The starting design was a nanobody (VHH) modelled against a translation initiation factor from Gammaproteobacteria, of which the sequence used may be a single domain. It sat across a helical face of the target and the neighbouring loops.

Target sequence: MPKETRLVYSTESGRFRSDSASSHPVNPDDSVCRVRRETKGRGGKEATVVWDVPGGEAELKSLGKAIKQRLGTGGSVKDGQIVIQGDHVEPILSFLKDKGFQAKKAGG

Starting nanobody: QLQLVESGGGLVQAGGSLRLSCTASGSIFLMGWFRQGPGKEREFVAVIEWITDDTYYVDSVKGRFTISRDNAKNTLYLQMNSLKSEDTAVYYCAAVFFSPRSRTYWGKGTRVTVSS

This is the structural model for those sequences.
């Protein structure tokens, strides 16, 4: 019976499954990533926070890794947010838009 | 609408080369290539993490196949060099997108036949 969905490959980052369904029209993803500079609670150091990224932990870790690599800086993924050291609002907005996300500056 | 459109398959002599392509729309998380040979199960060939450009290959194609992407065109490629008869298969493009619910989307496949 060739109709079962099963795992066909996985990495630490994500998984492929053997879905049998034909593609169908889907609503566009209208999620908007939000980007804001923060200093509160960080000993006066600035950070840039990204949230409302569509996806789970694997997706966020991949995106966070790419942002850190692009900017040559540190950061982490925690509580559904990507936190990047320093004030990088504009470069991060540009990066997200280049990768096909809708993104906007928050608190701005 | 999400679509995966494959191309580049064909008939090629052993030792030859082919380049497969697959175009997608949306915010891509993972894209990769799988293949199914005659009488066999679909098997992994290569995958790229779209945002980081990290790549992974099955051992039997390392050094011969190169997975890559063109972010501006949202296009995945598979450069297949030094082709062998055992590479004969239907090659499938697969994608996972940034989405609240993860789902794998599959292309219809493109046939590669390697003749001796």
């Amino acid at each position: 019976m060739p109709k079962e969905t099963r795992l066909v490959y996985s990495t630490e980052s994500g998984r492929f499954r053997s879905d049998s369904a034909s593609s169908h029209p889907v609503n566009p993803d209208d999620s908007v990533c939000r980007v804001r500079r923060e200093t509160k609670g960080r000993g006066g150091k600035e950070a840039t926070v990204v949230w409302d990224v569509p996806g789970g932990e694997a997706e966020l870790k991949s995106l966070g890794k790419a942002i850190k690599q692009r900017l040559g800086t540190g950061g982490s993924v925690k509580d559904g947010q990507i936190v990047i050291q320093g004030d990088h609002v504009e470069p991060i907005l540009s990066f997200l838009k280049d990768k096909g996300f809708q993104a906007k500056k928050a608190g701005g | 609408q999400l679509q995966l459109v494959e191309s580049g398959g064909g008939l090629v002599q052993a030792g030859g080369s082919l380049r497969l392509s697959c175009t997608a729309s949306g915010s891509i998380f993972l894209m990769g290539w799988f293949r199914q040979g005659p009488g066999k199960e679909r098997e992994f060939v290569a995958v790229i993490e779209w945002i980081t450009d990290d790549t992974y290959y099955v051992d039997s194609v390392k050094g011969r196949f190169t997975i890559s992407r063109d972010n501006a065109k949202n296009t995945l490629y598979l450069q297949m060099n030094s082709l062998k008869s055992e590479d004969t298969a239907v090659y499938y493009c697969a994608a996972v997108f940034f989405s609240p619910r993860s789902r794998t989307y599959w292309g219809k496949g493109t046939r590669v036949t390697v003749s001796s």

Numbering runs sequentially along each chain and follows no antibody scheme. On the helical face, binder F29 lay against target A58, E59 and S62, binder I51 against target L63, A66, F95 and K99, and binder T52 against target S62, K65 and A66. Binder F98 spanned helix and loops, touching target P54, E59, L63 and F101. Elsewhere, binder L30, F34, V47, A94 and V96 gathered around target F16.

All the structures and effects described here were predicted by computation and judged at the binding interface, not measured. Each mutant was made from the parent sequence, meaning the best design up to that point, and every change was in the binder.

The first mutant, S27->R + E49->S + V96->D, was predicted to be neutral and was not kept. R27 preserved the serine's contacts with target G100 and F101 and added a hydrogen bond to the backbone of target D29. Position 96 traded packing on target F16 for contact with target L7 and a salt bridge to target R6. The pose shifted, however, and binder I51 lost target A66 and F95, so new polar contacts may have been offset by lost packing.

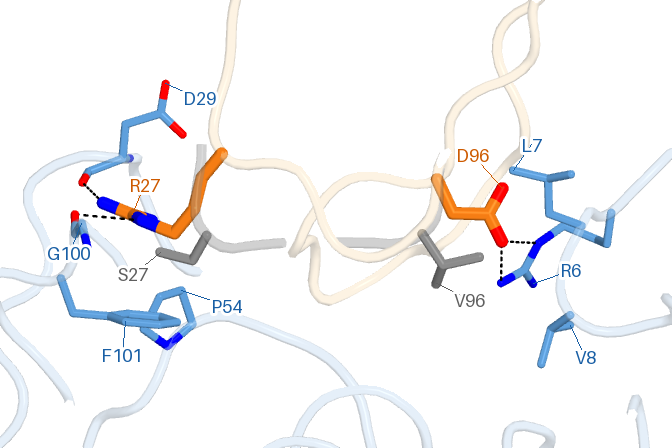
S27->R and V96->D near target R6, L7, D29, G100 and F101, with old side chains gray, new ones orange and target residues blue. Dashes in these pictures mark polar contacts in a single prediction; the text goes by what most predictions agree on, which may be fewer bonds.

F29->K was predicted to be strongly deleterious. The phenylalanine had rested on target A58, E59 and S62, whereas the lysine mutant could not be placed on the target with confidence. Because this change came alone, it suggested that a flat, nonpolar ring suited this helical surface much better than a flexible, charged chain, even with an acidic residue nearby.

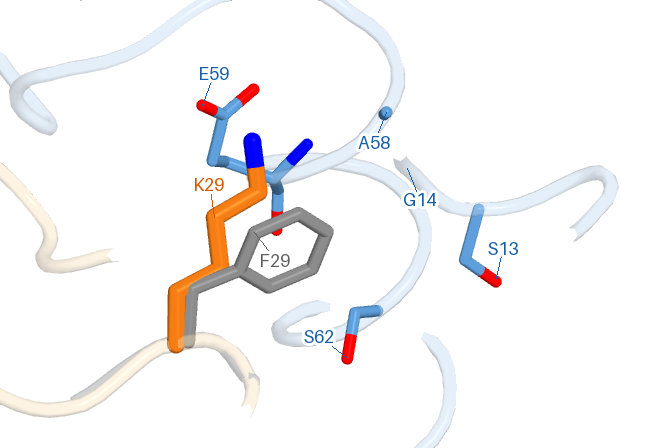
F29->K, laid onto the parent's pose, beside target A58, E59 and S62.

F98->R was expected to reduce affinity greatly. No reliable binding pose remained once the ring between target P54, E59, L63 and F101 was gone. Arginine could in principle have paired with the glutamate, but the rest of that patch was nonpolar, and burying a charge there was probably costly.

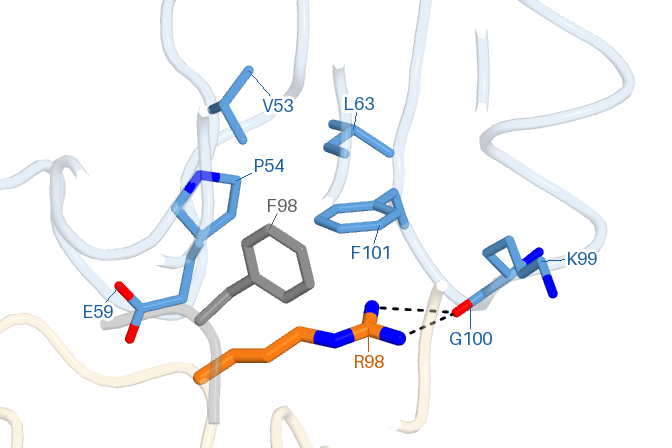
F98->R among target P54, E59, L63 and F101.

P100->W was predicted to stabilize the complex, and this mutant became the parent sequence. Proline had only grazed target P54 and G55. Tryptophan spread over target S22, H24, V26, S31, D52, V53 and P54, hydrogen bonding to S31 and pairing backbone to backbone with S22. The gain belonged to this single change, most likely because the broad indole ring covered loop surface that proline could not reach.

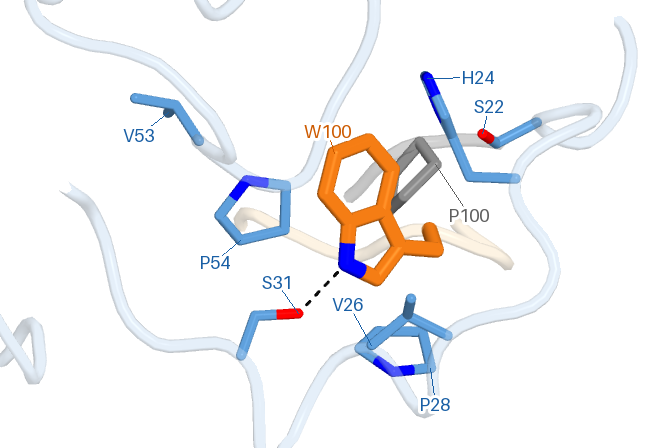
P100->W with target S22, H24, V26, S31, V53 and P54.

Y56->S + F98->G + R103->W was far inferior by the score, and its placement was uncertain. In the parent sequence, binder Y56 had touched target Y9 and binder F98 had lain against target V53, E59, L63 and F101, while R103 had no steady partner. Removing the F98 ring was a plausible cause, in line with the arginine result, but the three changes were not separated.

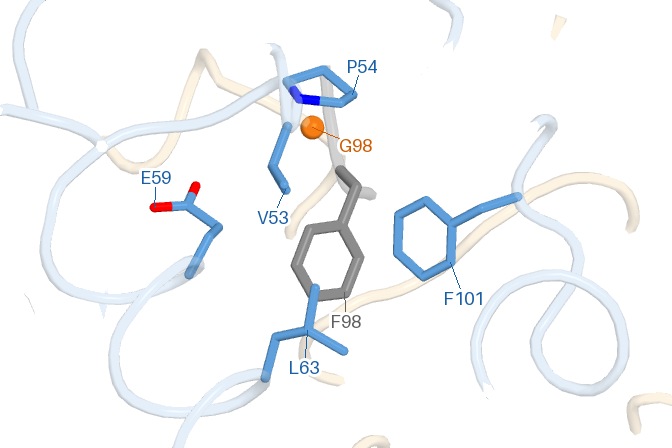
F98->G, laid onto the parent's pose, with target V53, E59, L63 and F101.

The mutant W100->H + R101->M + T104->Y was predicted to be very harmful, with no dependable pose. Of the replaced residues, only W100 had been in steady contact with the target. Histidine is aromatic but smaller and more polar than tryptophan, and may have been unable to cover the same loop surface.

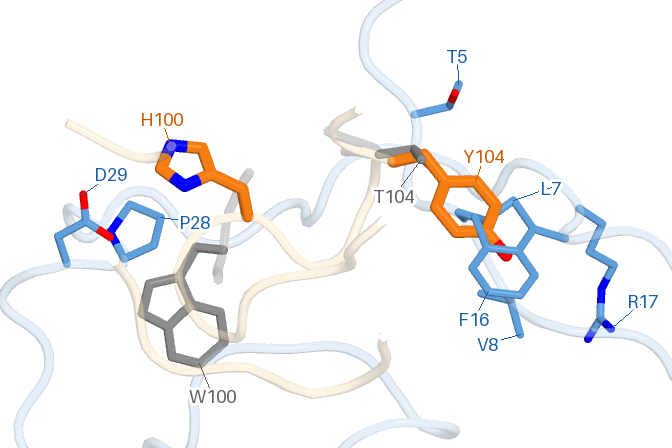
W100->H and T104->Y, laid onto the parent's pose, near target F16, R17, P28 and D29.

For W100->R + S102->G + R103->K, the prediction was a severely destabilized complex. Again no trustworthy arrangement emerged. Binder S102 had merely brushed target E59 and R103 had made no lasting contact, which left the lost tryptophan as the likeliest explanation, although glycine might also have loosened the binder's loop.

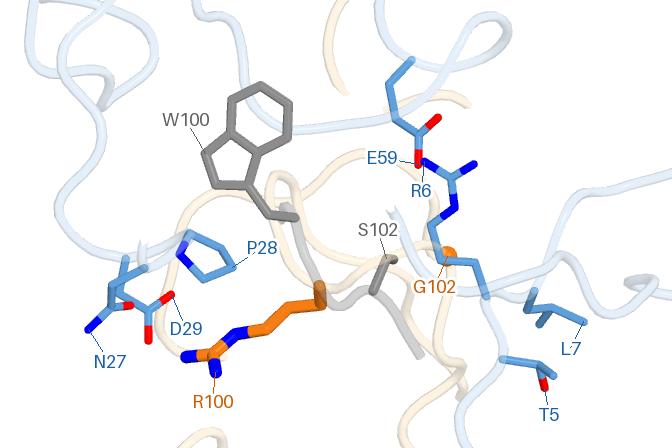
W100->R and S102->G, laid onto the parent's pose, near target N27, P28, D29 and E59.

I51->L + V96->R + S102->Q was expected to enhance affinity, and all three changes were carried forward. L51 kept target L63, A66 and K99 but not F95. V96 had no steady contact in this parent, whereas R96 reached target F16, despite lying near the like charge of target R17. Q102 made only glancing contacts. The pose also shifted, relieving a close approach between the positive charges of binder R69 and target K99. The new packing or that relief could have helped, and no single change could be credited.

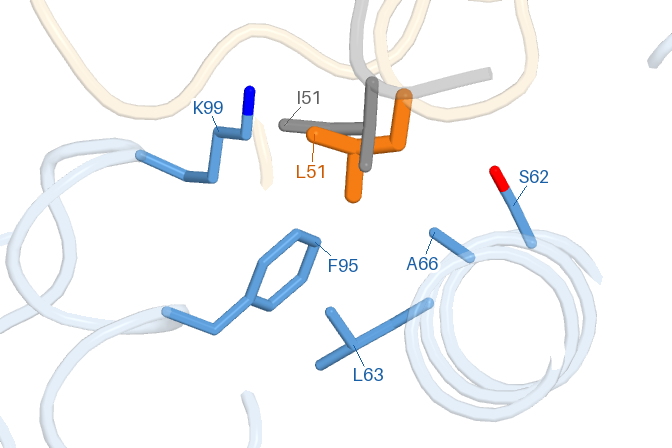
I51->L among target L63, A66, F95 and K99.

E49->D + R96->V + Q102->S was predicted to be deleterious. Binder E49 had hydrogen bonded to target Y9 and S62 and packed against the latter, but the shorter aspartate kept only the S62 bond. V96 lay on target R15 and F16. In the shifted pose, binder N71 gained hydrogen bonds to target D98, but binder R69 was back beside target K99. That repulsion and the shorter reach at position 49 were both possible causes.

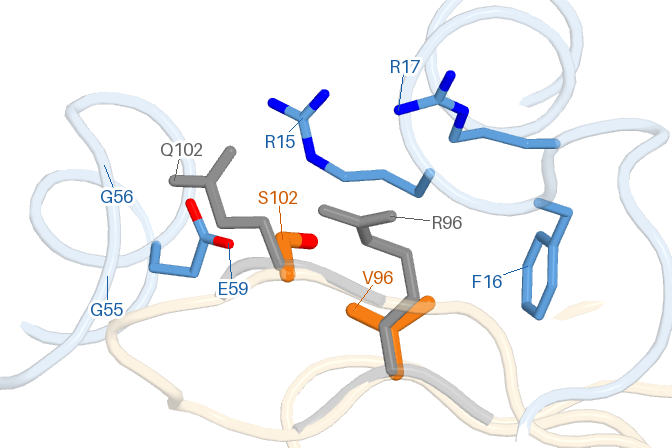
R96->V and Q102->S with target R15, F16, R17 and E59.

On its own, R103->K was predicted to be harmless but no improvement, so the parent sequence stood. Arginine had scarcely touched target D19, and lysine found no steady partner, although the pose moved and binder Y56 met target E4. Such tolerance was reasonable for a swap that preserved charge at the edge of an interface.

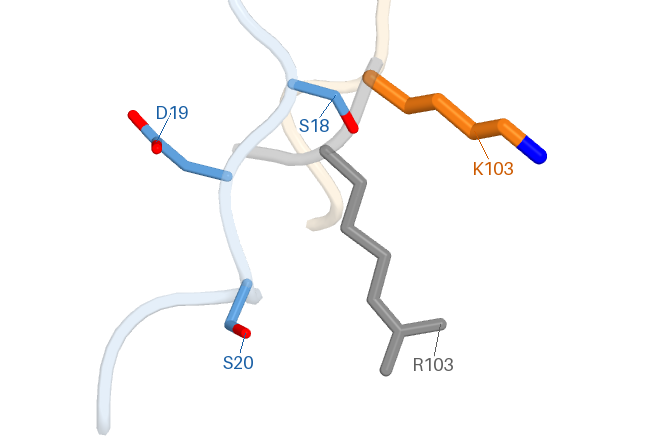
R103->K near target S18, D19 and S20.

With R96->V + S99->G + W100->P, affinity was expected to fall sharply. Position 100 lost its hold on target S31, D52, V53 and P54, position 96 left target F16, and binder L51 slipped off target A66. New hydrogen bonds formed between the backbones of binder G99 and target G55, and between binder Q102 and target E59, but apparently could not replace so much packing.

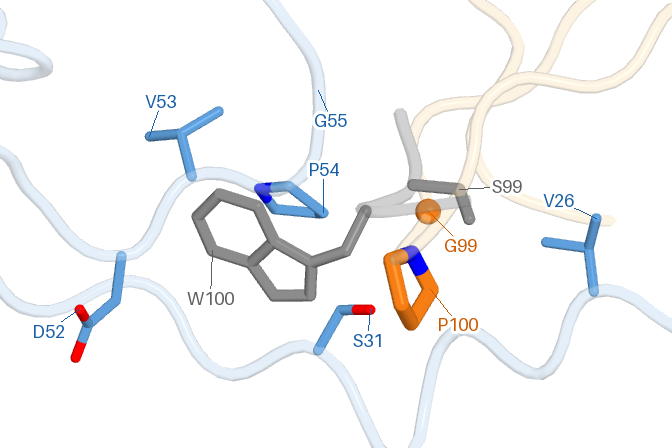
W100->P and S99->G with target S31, D52, V53, P54 and G55.

Y56->L + A95->Y + T104->V was inferior by the score. Leucine hardly reached target Y9, on which the tyrosine had rested. Y95 only skimmed target F16, as alanine had, and V104 packed there just as threonine did. Weaker contact at position 56 may have been responsible, and a new salt bridge from binder R96 to target E59 did not rescue the mutant.

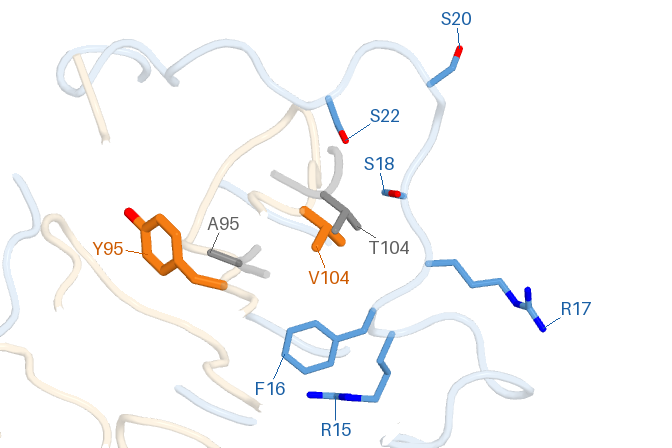
T104->V and A95->Y around target R15, F16 and R17.

T52->I + R101->S + R103->K was predicted to be beneficial and became the parent sequence. I52 touched target K65 and A66, as threonine had, and being wholly nonpolar may have better matched the alanine and the hydrocarbon stem of the lysine. Positions 101 and 103 had no steady contacts before or after. Binder R96 gained the salt bridge to target E59, though the previous mutant had shown that this pairing did not guarantee improvement. The contacts left the source of the gain unsettled.

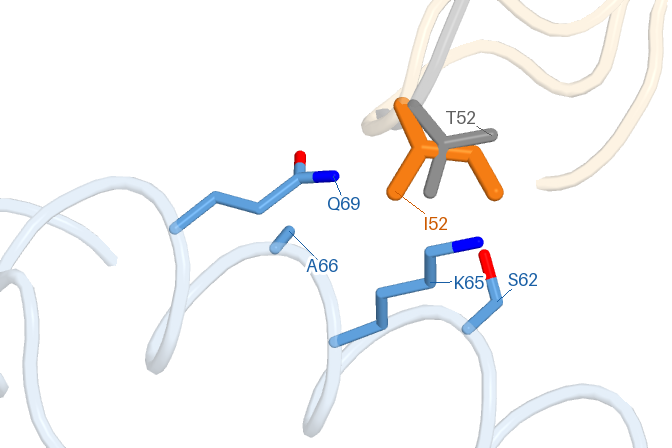
T52->I, with the old binder laid onto the new pose, beside target K65, A66 and Q69.

V47->K + W100->A + K103->Q was predicted to destabilize the complex greatly. Tryptophan had covered target V26, D52, V53 and P54, while alanine, in a shifted pose, met target P28 and D29 instead. K47 reached target F16, and position 103 stayed out of steady contact. The contacts gained elsewhere seemed a poor exchange for the large ring.

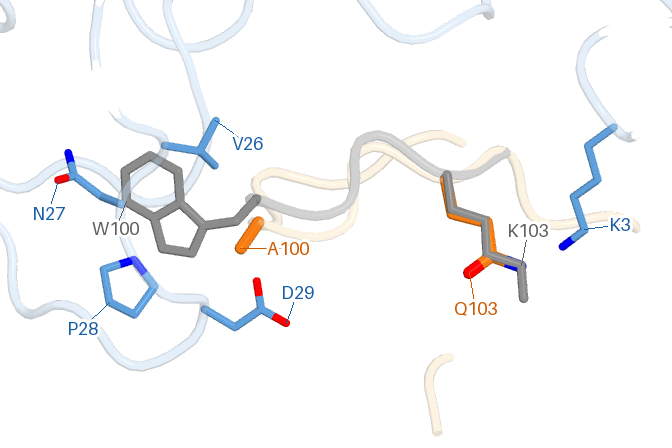
W100->A and K103->Q, with the old binder laid onto the new pose, near target V26, P28 and D29.

The combination G26->F + I52->W + S99->I was predicted to be highly harmful, and no convincing pose was found. In the parent sequence, binder G26 had lightly touched target K99 and G100, I52 had sat on target K65 and A66, and S99 had shared a backbone hydrogen bond with target P54. All three changes added bulk, so crowding was a reasonable guess, but its location could not be determined.

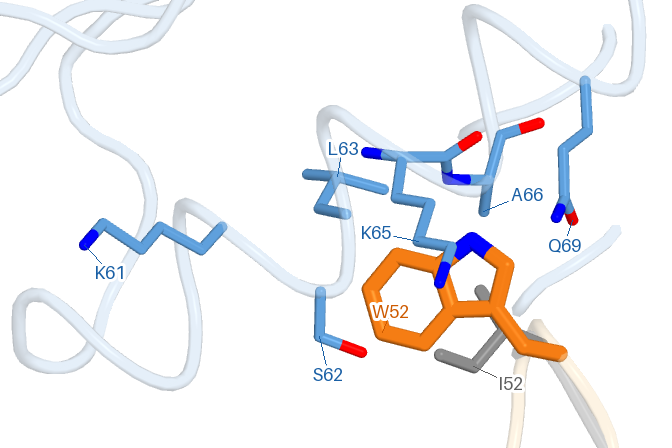
I52->W, laid onto the parent's pose, beside target S62, K65, A66 and Q69.

I52->F + S99->V + S101->L came out far inferior by the score, also without a reliable pose. S101 had made no steady contact, which pointed toward the other two positions. As in the preceding mutant, an aromatic ring facing the target helix arrived together with a beta-branched residue at binder position 99. Branching near the backbone restricts its shape and might have disturbed the bond to target P54, but either change could have been at fault.

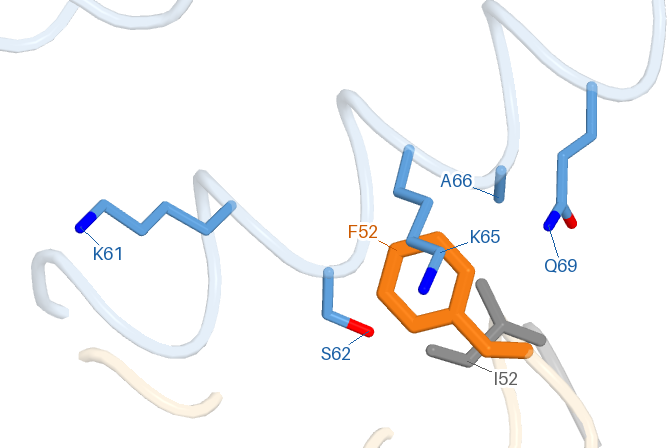
I52->F, laid onto the parent's pose, beside target K61, K65, A66 and Q69.

R96->V + W100->P + Q102->Y was expected to reduce affinity. Position 96 exchanged its salt bridge to target E59 for packing on target F16, and proline touched target P28 in place of the tryptophan's broad patch. As the pose shifted, Y102 settled on target A21 and E59, and binder I52 reached target Q69. Those contacts, or the retention of binder S99, may explain why the loss was milder than in the earlier mutant that restored both valine and proline.

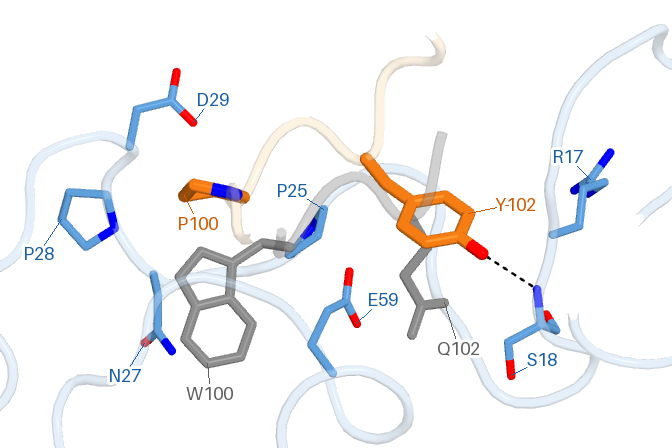
W100->P and Q102->Y near target N27, P28, D29 and E59.

L30->K + I52->V + S99->Y was predicted to be strongly deleterious. K30 engaged target R15 and F16, and V52 touched target K65, A66 and Q69. Y99 packed against target N27, P28, P54 and F101 and hydrogen bonded to the target backbone at S31 and Q102. Yet the pose shifted, the backbone bond to target P54 disappeared, and binder W100 lost target D52, V53 and P54. The tyrosine appeared to have displaced its neighbour, illustrating how new contacts can come at the expense of more valuable ones.

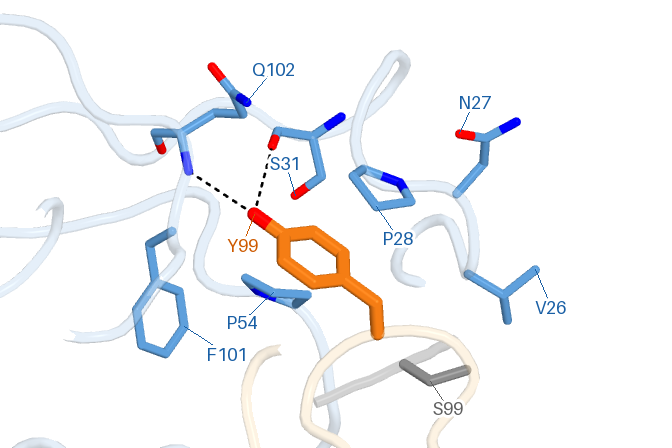
S99->Y, with the old binder laid onto the new pose, among target N27, P28, S31, P54 and F101.

The best design overall therefore carried I51->L + T52->I + V96->R + P100->W + R101->S + S102->Q + R103->K. It was far superior to the starting design by the score, and its interface was predicted with confidence.

Final nanobody: QLQLVESGGGLVQAGGSLRLSCTASGSIFLMGWFRQGPGKEREFVAVIEWLIDDTYYVDSVKGRFTISRDNAKNTLYLQMNSLKSEDTAVYYCAARFFSWSQKTYWGKGTRVTVSS

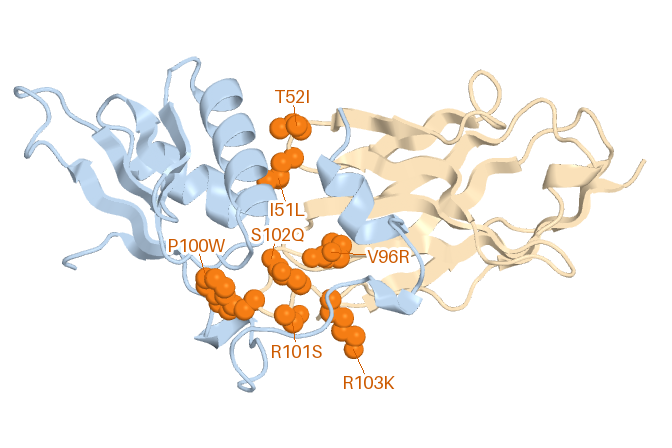
The whole final complex, with the target pale blue, the binder pale orange and side chains that differ from the start as orange spheres.

For this target, the predictions favored a binder that laid nonpolar side chains across both the helical face and the adjoining loops. Three aromatic residues had the support of single changes: binder F29 on target A58, E59 and S62, binder F98 on target E59, L63 and F101, and binder W100 on target V26, D52, V53 and P54. Medium-sized aliphatic residues completed the packing, with binder L51 on target L63, A66 and K99 and binder I52 on target K65 and A66, while binder S27 rested on target G100 and F101. The favored polar contacts were binder E49 to target S62, binder R96 to target E59, and the backbone of a small binder S99 to target P54. Evidence for all but the three aromatics came only from combined changes and was correspondingly weaker.

The predictions argued against positive charges at binder positions 29 and 98, and against replacing or displacing W100. Less certainly, they disfavored aromatic rings at position 52, glycine or bulkier residues at 99, and loss of the tyrosine at 56. Binder position 103 accepted either arginine or lysine. Extra hydrogen bonds were not predicted to make up for lost aromatic packing, so the favored designs were those that kept the three rings seated.